Scientist: The target is UPF0235 protein DRH90_22000, from bacteria, and the binder is a 76-residue, three-helix minibinder.
Target sequence: MLKIDADKIGLKFNIYVQPRSSRNQVVGLHGDALKVKIKAPPVEGAANKMCIAVLAKALNVPKSAVEIVSGHSARTKRLLIQTARVDDTDKEIKRIKMAIRSLGSAQK
Starting binder: SEAELAAEYEASGDEAFVLFMRIEGRVETEAQLARYESLGERSDALEDASDPPNLADLIAYFEEDKAFYEQILREQ

Backbone model:
């Protein structure tokens, strides 16, 4: 089951990264993490940048709101979606949480 | 057992991912890039071949990935 932790700075959850895919897409769950397929060139930092870009697009948030807080060199990464600086924080938290859960319901 | 195979799949994938991160910035030739792309296409095909994916096949793929990554690092 996908776990979403909310606190004063935003929403935290885990992703599971499949690199070297033909797609850049959230494709459901791996265990309790969102499974993310990425196609990135073999260039330093590209895989993590693509993870951020894919999640920002999928959740309709700016890339600057998405941070990898742990697991930078690991297949399972912990992400933070920063929500503390939006005008209607409660509404945005609810929207993003529902979007994350919807992505977890997607099947490949 | 399924639990032992799943644990092996996770361990092999984690090891391959560590090496994947190490080869970022070190794939220099067209031949190396073509191999990189070809292996990536196989990963998707293996995942899509069945539901759930065959874990033994994915483990074998991770071992091939790791061998490729180690060759790149050795040739630096």
């Amino acid at each position: 089951m996908l776990k979403i932790d909310a606190d004063k700075i935003g929403l935290k959850f885990n992703i599971y990264v499949q690199p070297r895919s033909s797609r850049n897409q959230v494709v459901g769950l791996h265990g309790d993490a969102l499974k993310v397929k990425i196609k990135a060139p073999p260039v330093e930092g590209a895989a993590n940048k693509m993870c951020i870009a894919v999640l920002a697009k999928a959740l309709n948030v700016p890339k600057s709101a998405v941070e990898i807080v742990s697991g930078h060199s690991a297949r399972t990464k912990r992400l933070l979606i920063q929500t503390a600086r939006v005008d209607d924080t409660d509404k945005e938290i609810k929207r993003i949480k529902m979007a994350i859960r919807s992505l977890g319901s997607a099947q490949k | 057992s399924e639990a032992e195979l799943a644990a092996e799949y996770e361990a092999s994938g984690d090891e391959a991912f560590v090496l994947f991160m190490r080869i970022e910035g070190r794939v220099e030739t067209e031949a190396q890039l073509a191999r990189y792309e070809s292996l990536g296409e196989r990963s998707d095909a293996l995942e899509d071949a069945s539901d759930p994916p065959n874990l033994a096949d994915l483990i074998a793929y991770f071992e091939e990935d790791k061998a490729f990554y180690e060759q790149i690092l050795r040739e630096q």
How does this first incumbent sit?

Colleague: Helix 1 lies along the target's Pro19 and its Ser73-Ala74-Arg75 loop, with Glu10 and Asp14 both forming salt bridges with Arg75. The loop after helix 1 covers the target's Pro42, Val43 and Glu44. Helix 2 brings Asp44 to Lys37 and Glu47 to Lys35, while helix 3 reaches Arg20 through Asp65 and Tyr69. Bear in mind that both the structures and the verdicts are a prediction model's reading of the interface; nothing here is a laboratory measurement.

Scientist: True or false: Asp14Tyr + Phe20Leu + Glu24Asp makes the binder a weaker binder of the target.

Colleague: True, it is predicted to be weaker, so the start remains the incumbent. Asp14 pairs with the target's Arg75, Phe20 covers Pro19, Arg20 and Ala47, and Glu24 hydrogen-bonds to the backbone of Gly45 and Ala47. The model gives no trustworthy placement for the replacements. One likely factor is that Tyr14 has no charge to offer Arg75, but the three changes can't be separated.

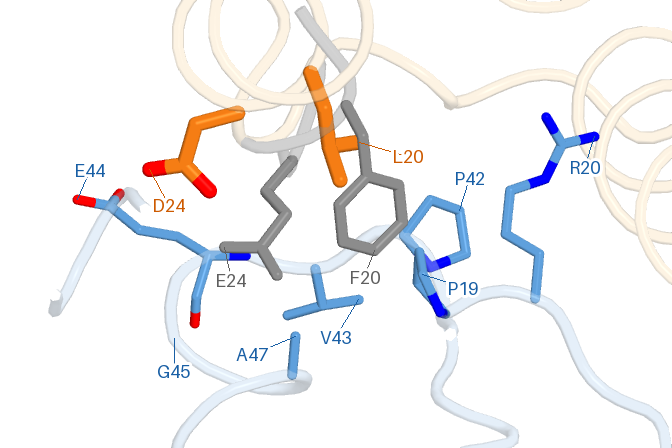
Glu24Asp and Phe20Leu laid onto the earlier design's pose, old side chains gray, new ones orange, and the target's Pro19, Arg20, Pro42, Val43, Glu44, Gly45 and Ala47 blue. Throughout, dashed lines are the polar contacts of just the one model drawn; the discussion ignores those that don't recur across predictions.

Scientist: Does Leu39Phe + Glu41Asp + Tyr69Glu weaken the interaction between the binder and the target?

Colleague: Yes, the interaction is predicted to weaken by a large margin, and the start stays. Leu39 and Glu41, on helix 2, only graze the target's Arg20. Tyr69, on helix 3, lies against Arg20 and hydrogen-bonds to it. Glu69 could in principle attract that arginine, yet it gives up the aromatic ring, which may matter more here. The new contacts are unresolved.

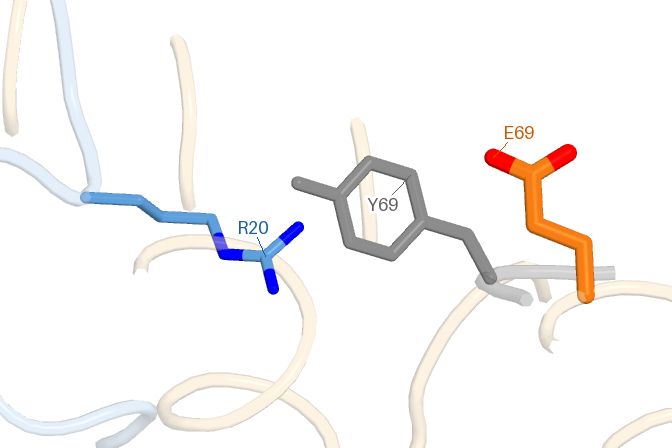
Tyr69Glu laid onto the earlier design's pose, with the target's Arg20.

Scientist: Is the Glu10Phe + Val27Asn + Leu39Ile variant a stronger or weaker binder than the incumbent?

Colleague: Weaker, and by a lot, according to the prediction; the incumbent is unchanged. On helix 1, Glu10 hydrogen-bonds to the target's His30 and forms a salt bridge with Arg75. Val27, in the loop, rests on Pro42. Phe10 has no charge for Arg75, and Asn27 puts a polar group against a proline, so either could plausibly contribute. No reliable new interface is modelled.

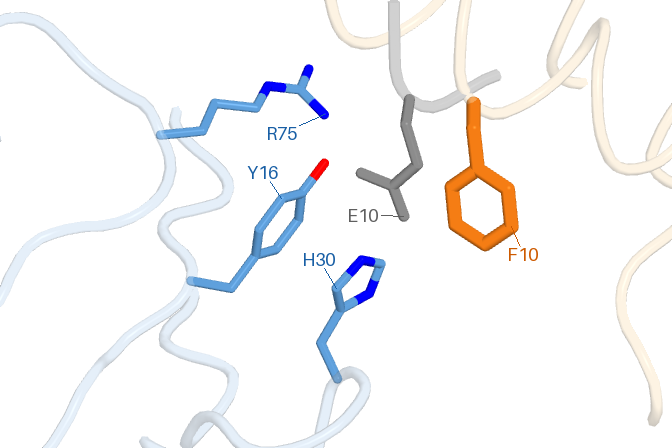
Glu10Phe, with the target's Tyr16, His30 and Arg75.

Scientist: True or false: Glu10Asp + Asp14Glu + Tyr36Phe makes the binder weaker. The acids keep their charge this time.

Colleague: True, it is expected to be weaker, though not drastically, and the start is kept. Both acids face the target's Arg75, and swapping their lengths may upset the pairing even with the charge intact. Tyr36, on helix 2, covers Arg20, Pro41 and Pro42, and its side chain hydrogen-bonds to the backbone of Ala40. Phe36 has no hydroxyl for that bond. Which change costs most is unknown.

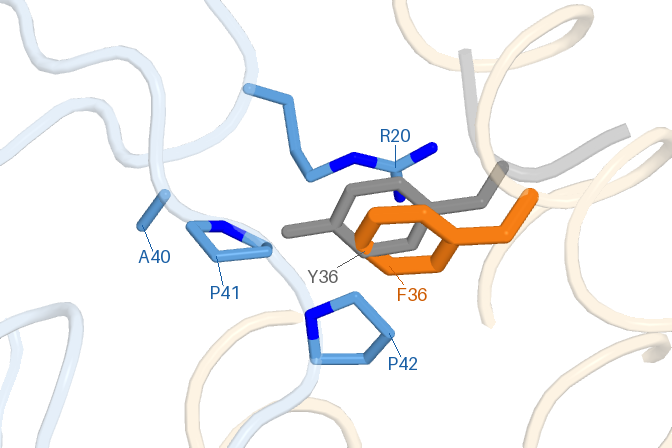
Tyr36Phe, with the target's Arg20, Ala40, Pro41 and Pro42.

Scientist: Does Glu10Gln + Glu24Leu + Asp65Ala weaken the interaction?

Colleague: Yes, the model has it weakening severely, so the incumbent stands. Gln10 and Ala65 remove two negative charges, one facing the target's Arg75 and the other Arg20, which is a reasonable suspect. Leu24 is harder to judge: it can't replace Glu24's hydrogen bonds to the backbone of Gly45 and Ala47, but it is greasy enough to cover Pro42. This variant doesn't isolate its effect.

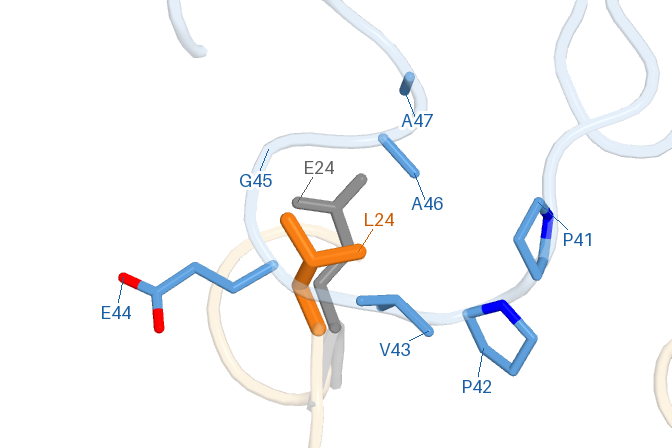
Glu24Leu laid onto the earlier design's pose, with the target's Pro41, Pro42, Val43, Glu44, Gly45, Ala46 and Ala47.

Scientist: Is the Glu10Gln + Glu24Asn + Ser43His variant a stronger or weaker binder than the incumbent?

Colleague: Weaker, the prediction says, by a clear but not extreme amount. The start is still the one to beat. Gln10 again lacks the charge that Glu10 offers the target's Arg75, probably a cost. Asn24 is shorter than Glu24, and His43 replaces a small serine that hydrogen-bonds to Gln18 from helix 2. With no dependable pose, their shares stay open.

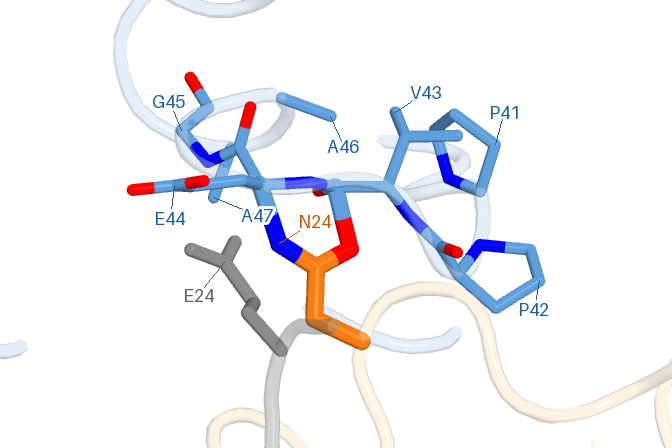
Glu24Asn, with the target's Pro41, Pro42, Val43, Glu44, Gly45, Ala46 and Ala47.

Scientist: True or false: Glu24Tyr + Glu47Tyr + Tyr69Pro makes the binder a weaker one.

Colleague: True, it is predicted to be far weaker, and nothing is carried forward. Glu47, on helix 2, makes a salt bridge with the target's Lys35 and lies over Gln18; Tyr47 has no charge for that lysine. Pro69 removes the ring that meets Arg20 and, since proline fits poorly inside a helix, may also disturb helix 3. The interface isn't resolved well enough to say more.

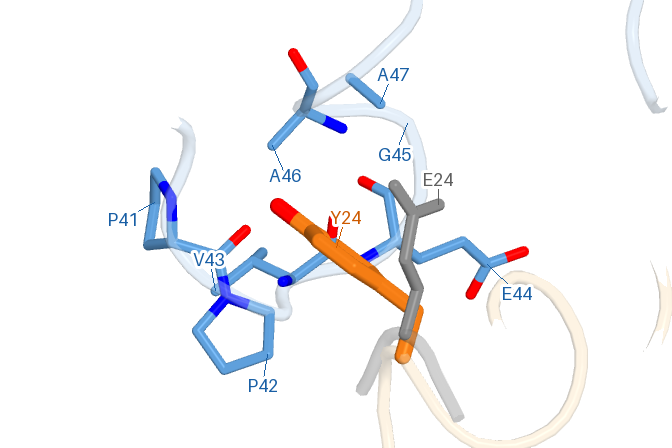
Glu24Tyr laid onto the earlier design's pose, with the target's Pro41, Pro42, Val43, Glu44, Gly45, Ala46 and Ala47.

Scientist: Does Ile23Pro + Glu24Arg + Asp44Tyr weaken the interaction between the two proteins?

Colleague: Yes, a heavy loss is predicted, and the start remains. Asp44 is one of the busiest residues on helix 2: it hydrogen-bonds to the target's Gln18, Ser21 and Ser22 and forms a salt bridge with Lys37. Tyr44 cannot supply that charge, which probably hurts. Pro23, near the end of helix 1, and Arg24, which reverses a charge, are confounders.

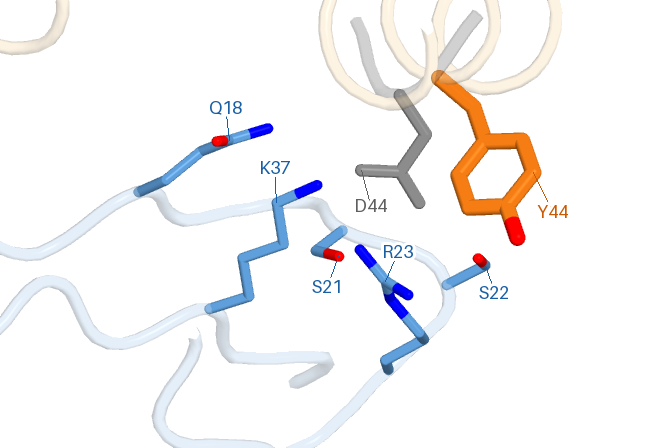
Asp44Tyr laid onto the earlier design's pose, with the target's Gln18, Ser21, Ser22, Arg23 and Lys37.

Scientist: Is the Phe20Asp + Ile23Ala + Gly40Ala + Glu47Ala variant stronger or weaker than the incumbent?

Colleague: Much weaker, as modelled, so the start is retained. Phe20 covers the target's Pro19, Arg20 and Ala47, and Asp20 is too small and polar to do the same. Ala47 also drops the charge facing Lys35. Ile23 and Gly40 have only marginal contact with the target. The losses probably add up, but their proportions are unknown.

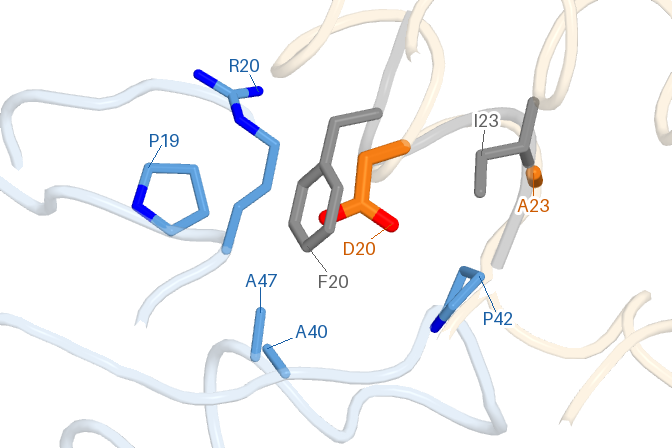
Phe20Asp and Ile23Ala, with the target's Pro19, Arg20, Ala40, Pro42 and Ala47.

Scientist: True or false: Phe17Tyr + Phe20Tyr + Met21Asp makes the binder a weaker binder of the target. All three sit on helix 1.

Colleague: False; it is predicted to be a far stronger binder and becomes the incumbent. Tyr17 keeps Phe17's contacts with the target's Val17, Pro19, Ser73, Ala74 and Arg75, and adds a hydrogen bond to Lys77. Tyr20 covers the same residues as Phe20. Asp21 still touches Ser73 and now hydrogen-bonds to it. The likely theme is polar groups gained without losing coverage, though the three changes share the credit.

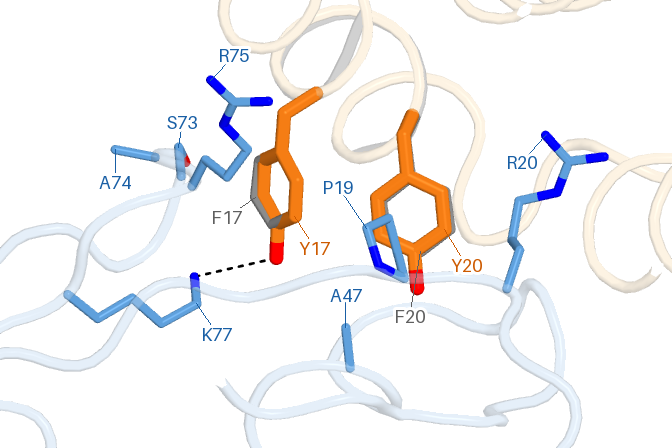
Phe17Tyr and Phe20Tyr, with the target's Pro19, Arg20, Ala47, Ser73, Ala74, Arg75 and Lys77.

Scientist: Does Tyr17Phe + Gly25Tyr + Glu47Val weaken the interaction from there?

Colleague: Yes, the interaction is predicted to weaken greatly, so the incumbent keeps Tyr17. Phe17 gives up the hydroxyl and with it the bond to the target's Lys77. Val47 loses the charge that meets Lys35, and Tyr25 puts a bulky side chain where glycine's backbone bonds to the backbone of Pro42. Lost polar contacts are a fair suspicion, but no single change is isolated.

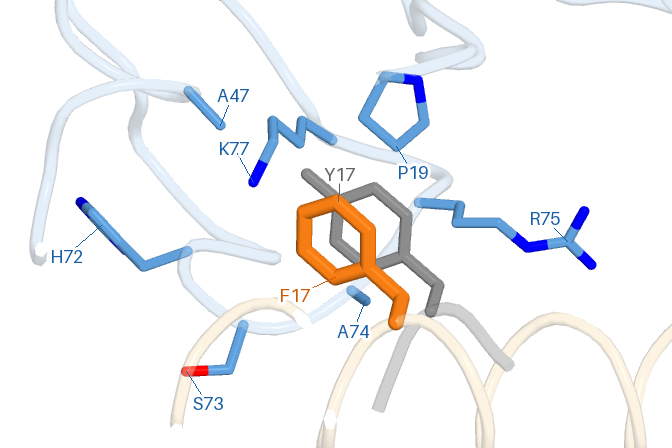
Tyr17Phe, with the target's Pro19, Ala47, His72, Ser73, Ala74, Arg75 and Lys77.

Scientist: Is the Glu24Leu + Ser43Gln + Tyr61Gln variant a stronger or weaker binder than the incumbent?

Colleague: Stronger, by prediction, and it takes over as the incumbent. Leu24 loses Glu24's hydrogen bonds but still covers the target's Pro42, Val43 and Glu44, where a greasy side chain seems to suit the proline. Gln43 is longer than serine; it lies against Gln18 and hydrogen-bonds to Arg20. Position 61 stays peripheral. Tyr17 and Tyr20 lose a few contacts, so the gain is a net one, shared by the set.

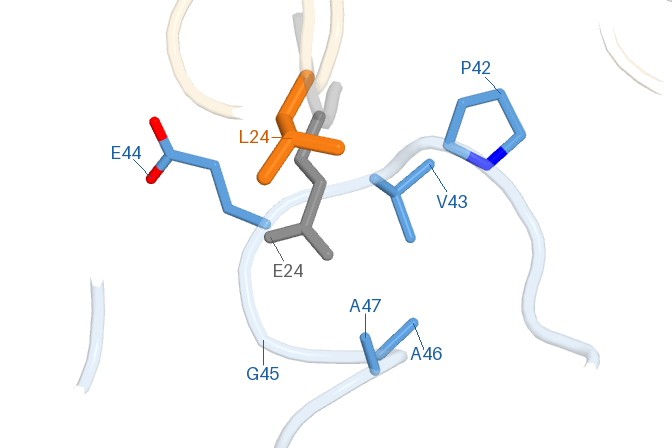
Glu24Leu, with the target's Pro42, Val43, Glu44, Gly45, Ala46 and Ala47.

Scientist: True or false: Tyr9Phe + Tyr17Gly + Asp21Gln makes the binder weaker.

Colleague: True, it is predicted to be far weaker, and the incumbent holds. Tyr17 lies over the target's Pro19, Ala74 and Arg75, and Gly17 has no side chain to cover them, the most obvious suspect. Tyr9 touches His30 and Asp21 touches Ser73; their replacements may add to the loss, but can't be judged separately.

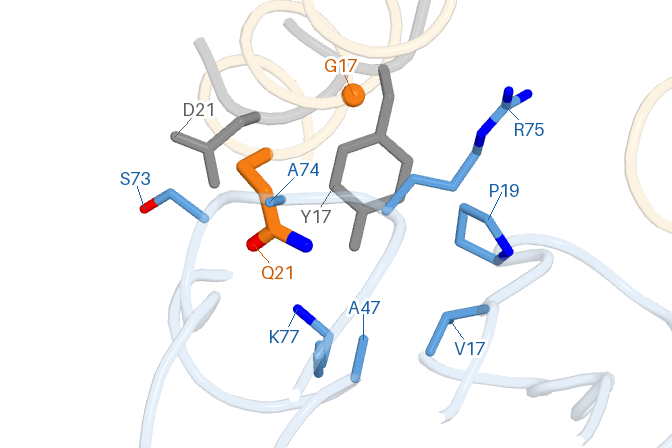
Tyr17Gly and Asp21Gln laid onto the earlier design's pose, with the target's Val17, Pro19, Ala47, Ser73, Ala74, Arg75 and Lys77.

Scientist: Does Val27Leu + Asp44Pro + Asp48Glu weaken the interaction?

Colleague: Yes, very markedly in the model, and the incumbent survives. Pro44 cannot replace Asp44's salt bridge with the target's Lys37 or its hydrogen bonds to Gln18, Ser21 and Ser22, and a proline there may also strain helix 2. Leu27 and Glu48 are milder swaps, at residues that meet Pro42 and Arg23, but their effects are untested alone.

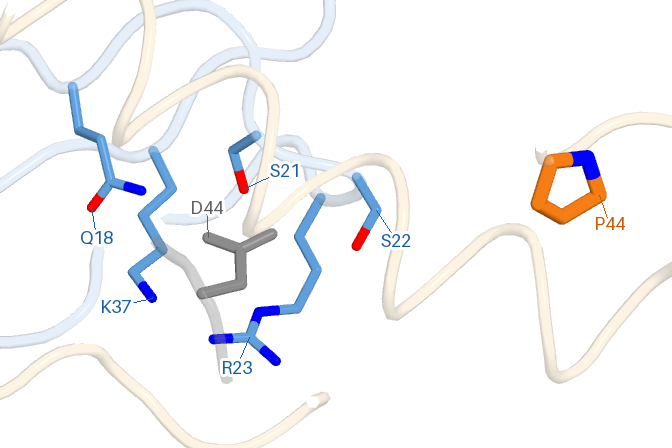
Asp44Pro laid onto the earlier design's pose, with the target's Gln18, Ser21, Ser22, Arg23 and Lys37.

Scientist: Is the Gly25Asn + Glu30Lys + Glu37Val + Asp57Pro variant a stronger or weaker binder than the incumbent?

Colleague: Stronger, the model predicts, so it becomes the incumbent. Asn25 keeps the backbone-to-backbone hydrogen bond with the target's Pro42 and adds hydrogen bonds to Glu44, including its backbone. That polar side chain probably helps. Positions 30, 37 and 57 have no steady contact with the target before or after, so the contacts don't show what they contribute.

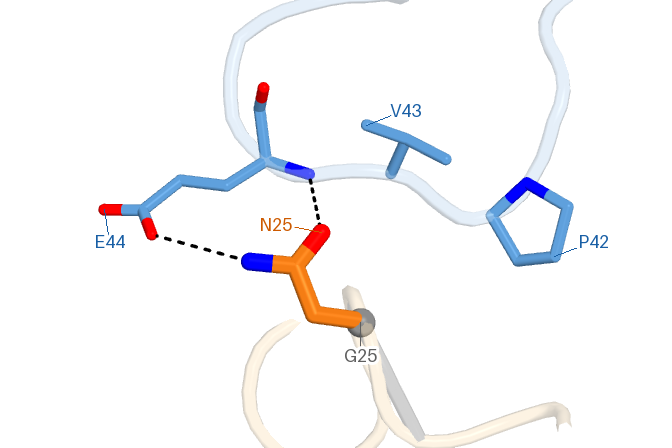
Gly25Asn, with the target's Pro42, Val43 and Glu44.

Scientist: True or false: Asp14Gln + Asp21Asn + Ile23Tyr + Gln43Tyr makes the binder weaker.

Colleague: True, it is predicted to be weaker by a wide margin, and the incumbent stays. Gln14 and Asn21 are both uncharged, and the first loses the salt bridge with the target's Arg75, a plausible cost. Tyr43 replaces the glutamine that hydrogen-bonds to Arg20. No confident interface emerges to rank the four.

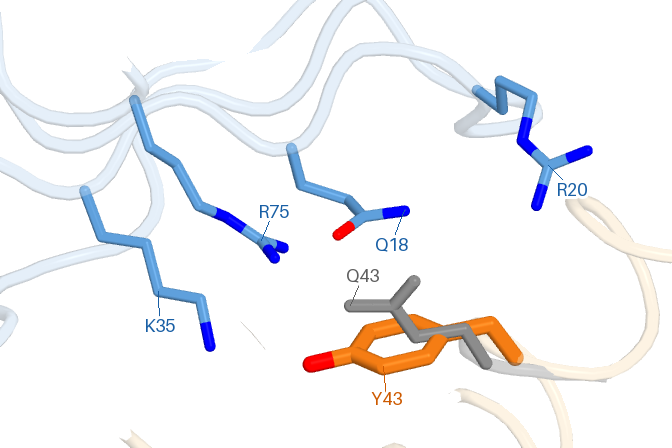
Gln43Tyr, with the target's Gln18, Arg20, Lys35 and Arg75.

Scientist: Does Leu24Lys + Asn25Asp + Tyr69Arg weaken the interaction?

Colleague: Yes, a large weakening is predicted, with no change of incumbent. Asp25 brings a negative charge to the target's Glu44, and Arg69 a positive one to Arg20, so like charges probably repel at both. Lys24 also swaps a greasy side chain beside Pro42 for a charged one.

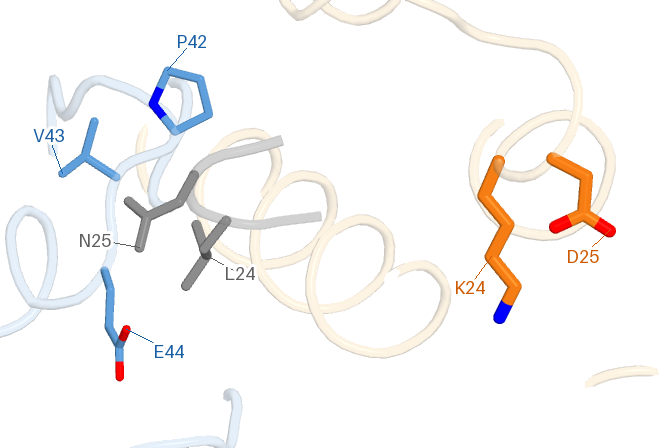
Asn25Asp and Leu24Lys laid onto the earlier design's pose, with the target's Pro42, Val43 and Glu44.

Scientist: Is the Gly13Glu + Tyr17Phe + Asn25Ala variant stronger or weaker than the incumbent?

Colleague: Weaker, by a large predicted margin, so the incumbent stands. Ala25 cannot make Asn25's side-chain hydrogen bonds to the target's Glu44, which is the clearest likely loss. Phe17 again lacks the hydroxyl, although the bond to Lys77 no longer appears in this incumbent. Gly13 bonds to Arg75 through its backbone, and what Glu13 does there is unclear.

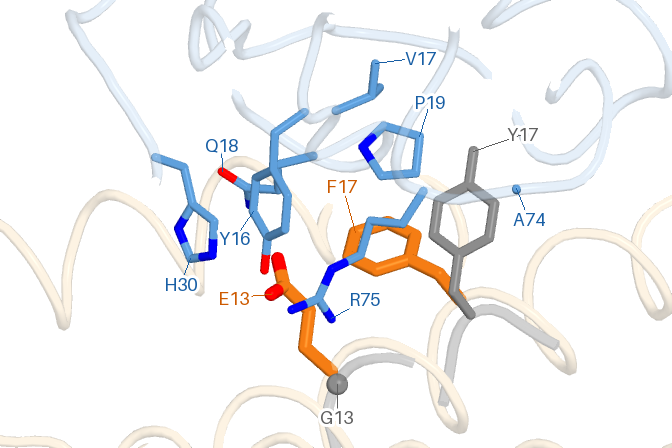
Tyr17Phe and Gly13Glu laid onto the earlier design's pose, with the target's Tyr16, Val17, Gln18, Pro19, His30, Ala74 and Arg75.

Scientist: So which design ends up best?

Colleague: The one that brought in Asn25, built on the two earlier gains. It is predicted to bind far more strongly than the start.
Final binder: SEAELAAEYEASGDEAYVLYDRILNRVETKAQLARYVSLGERQDALEDASDPPNLAPLIAQFEEDKAFYEQILREQ

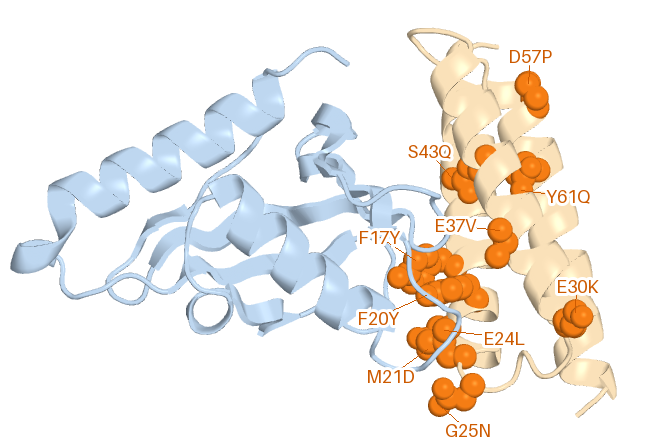
The whole final complex, target pale blue and binder pale orange, with the side chains that differ from the start as orange spheres.

Scientist: What does this target want from a binder?

Colleague: The predictions favor acids facing its basic residues: Glu10 and Asp14 for Arg75, Asp44 and Glu47 for Lys37 and Lys35, Asp48 for Arg23, and Asp65 for Arg20. Every variant altering one of these falls behind, even some that keep the charge, though always with other changes alongside.

They also favor tyrosine at 17 and 20, over Pro19 and, for Tyr17, the Ser73-Arg75 loop. Phenylalanine at 17 loses both times it returns, in mixed company. Tyr36 and Tyr69 look worth keeping around Arg20, as does Asp21 beside Ser73.

Around Pro42, greasy side chains at 24, 27 and 33 seem to fit. Leu24 appears in one losing set and one winning set, so its value rests on context; Asp, Asn, Tyr, Arg and Lys there appear only in losing ones. Asn25 suits Glu44 better than Tyr, Asp or Ala seem to, and Gln43 suits Gln18 and Arg20 better than His or Tyr.

What to avoid, then, is removing acids near the target's lysines and arginines, placing like charges together, shrinking the aromatics, and putting proline at helix positions that touch the target. Few of these changes are tested alone, so treat each as a lead, not a rule.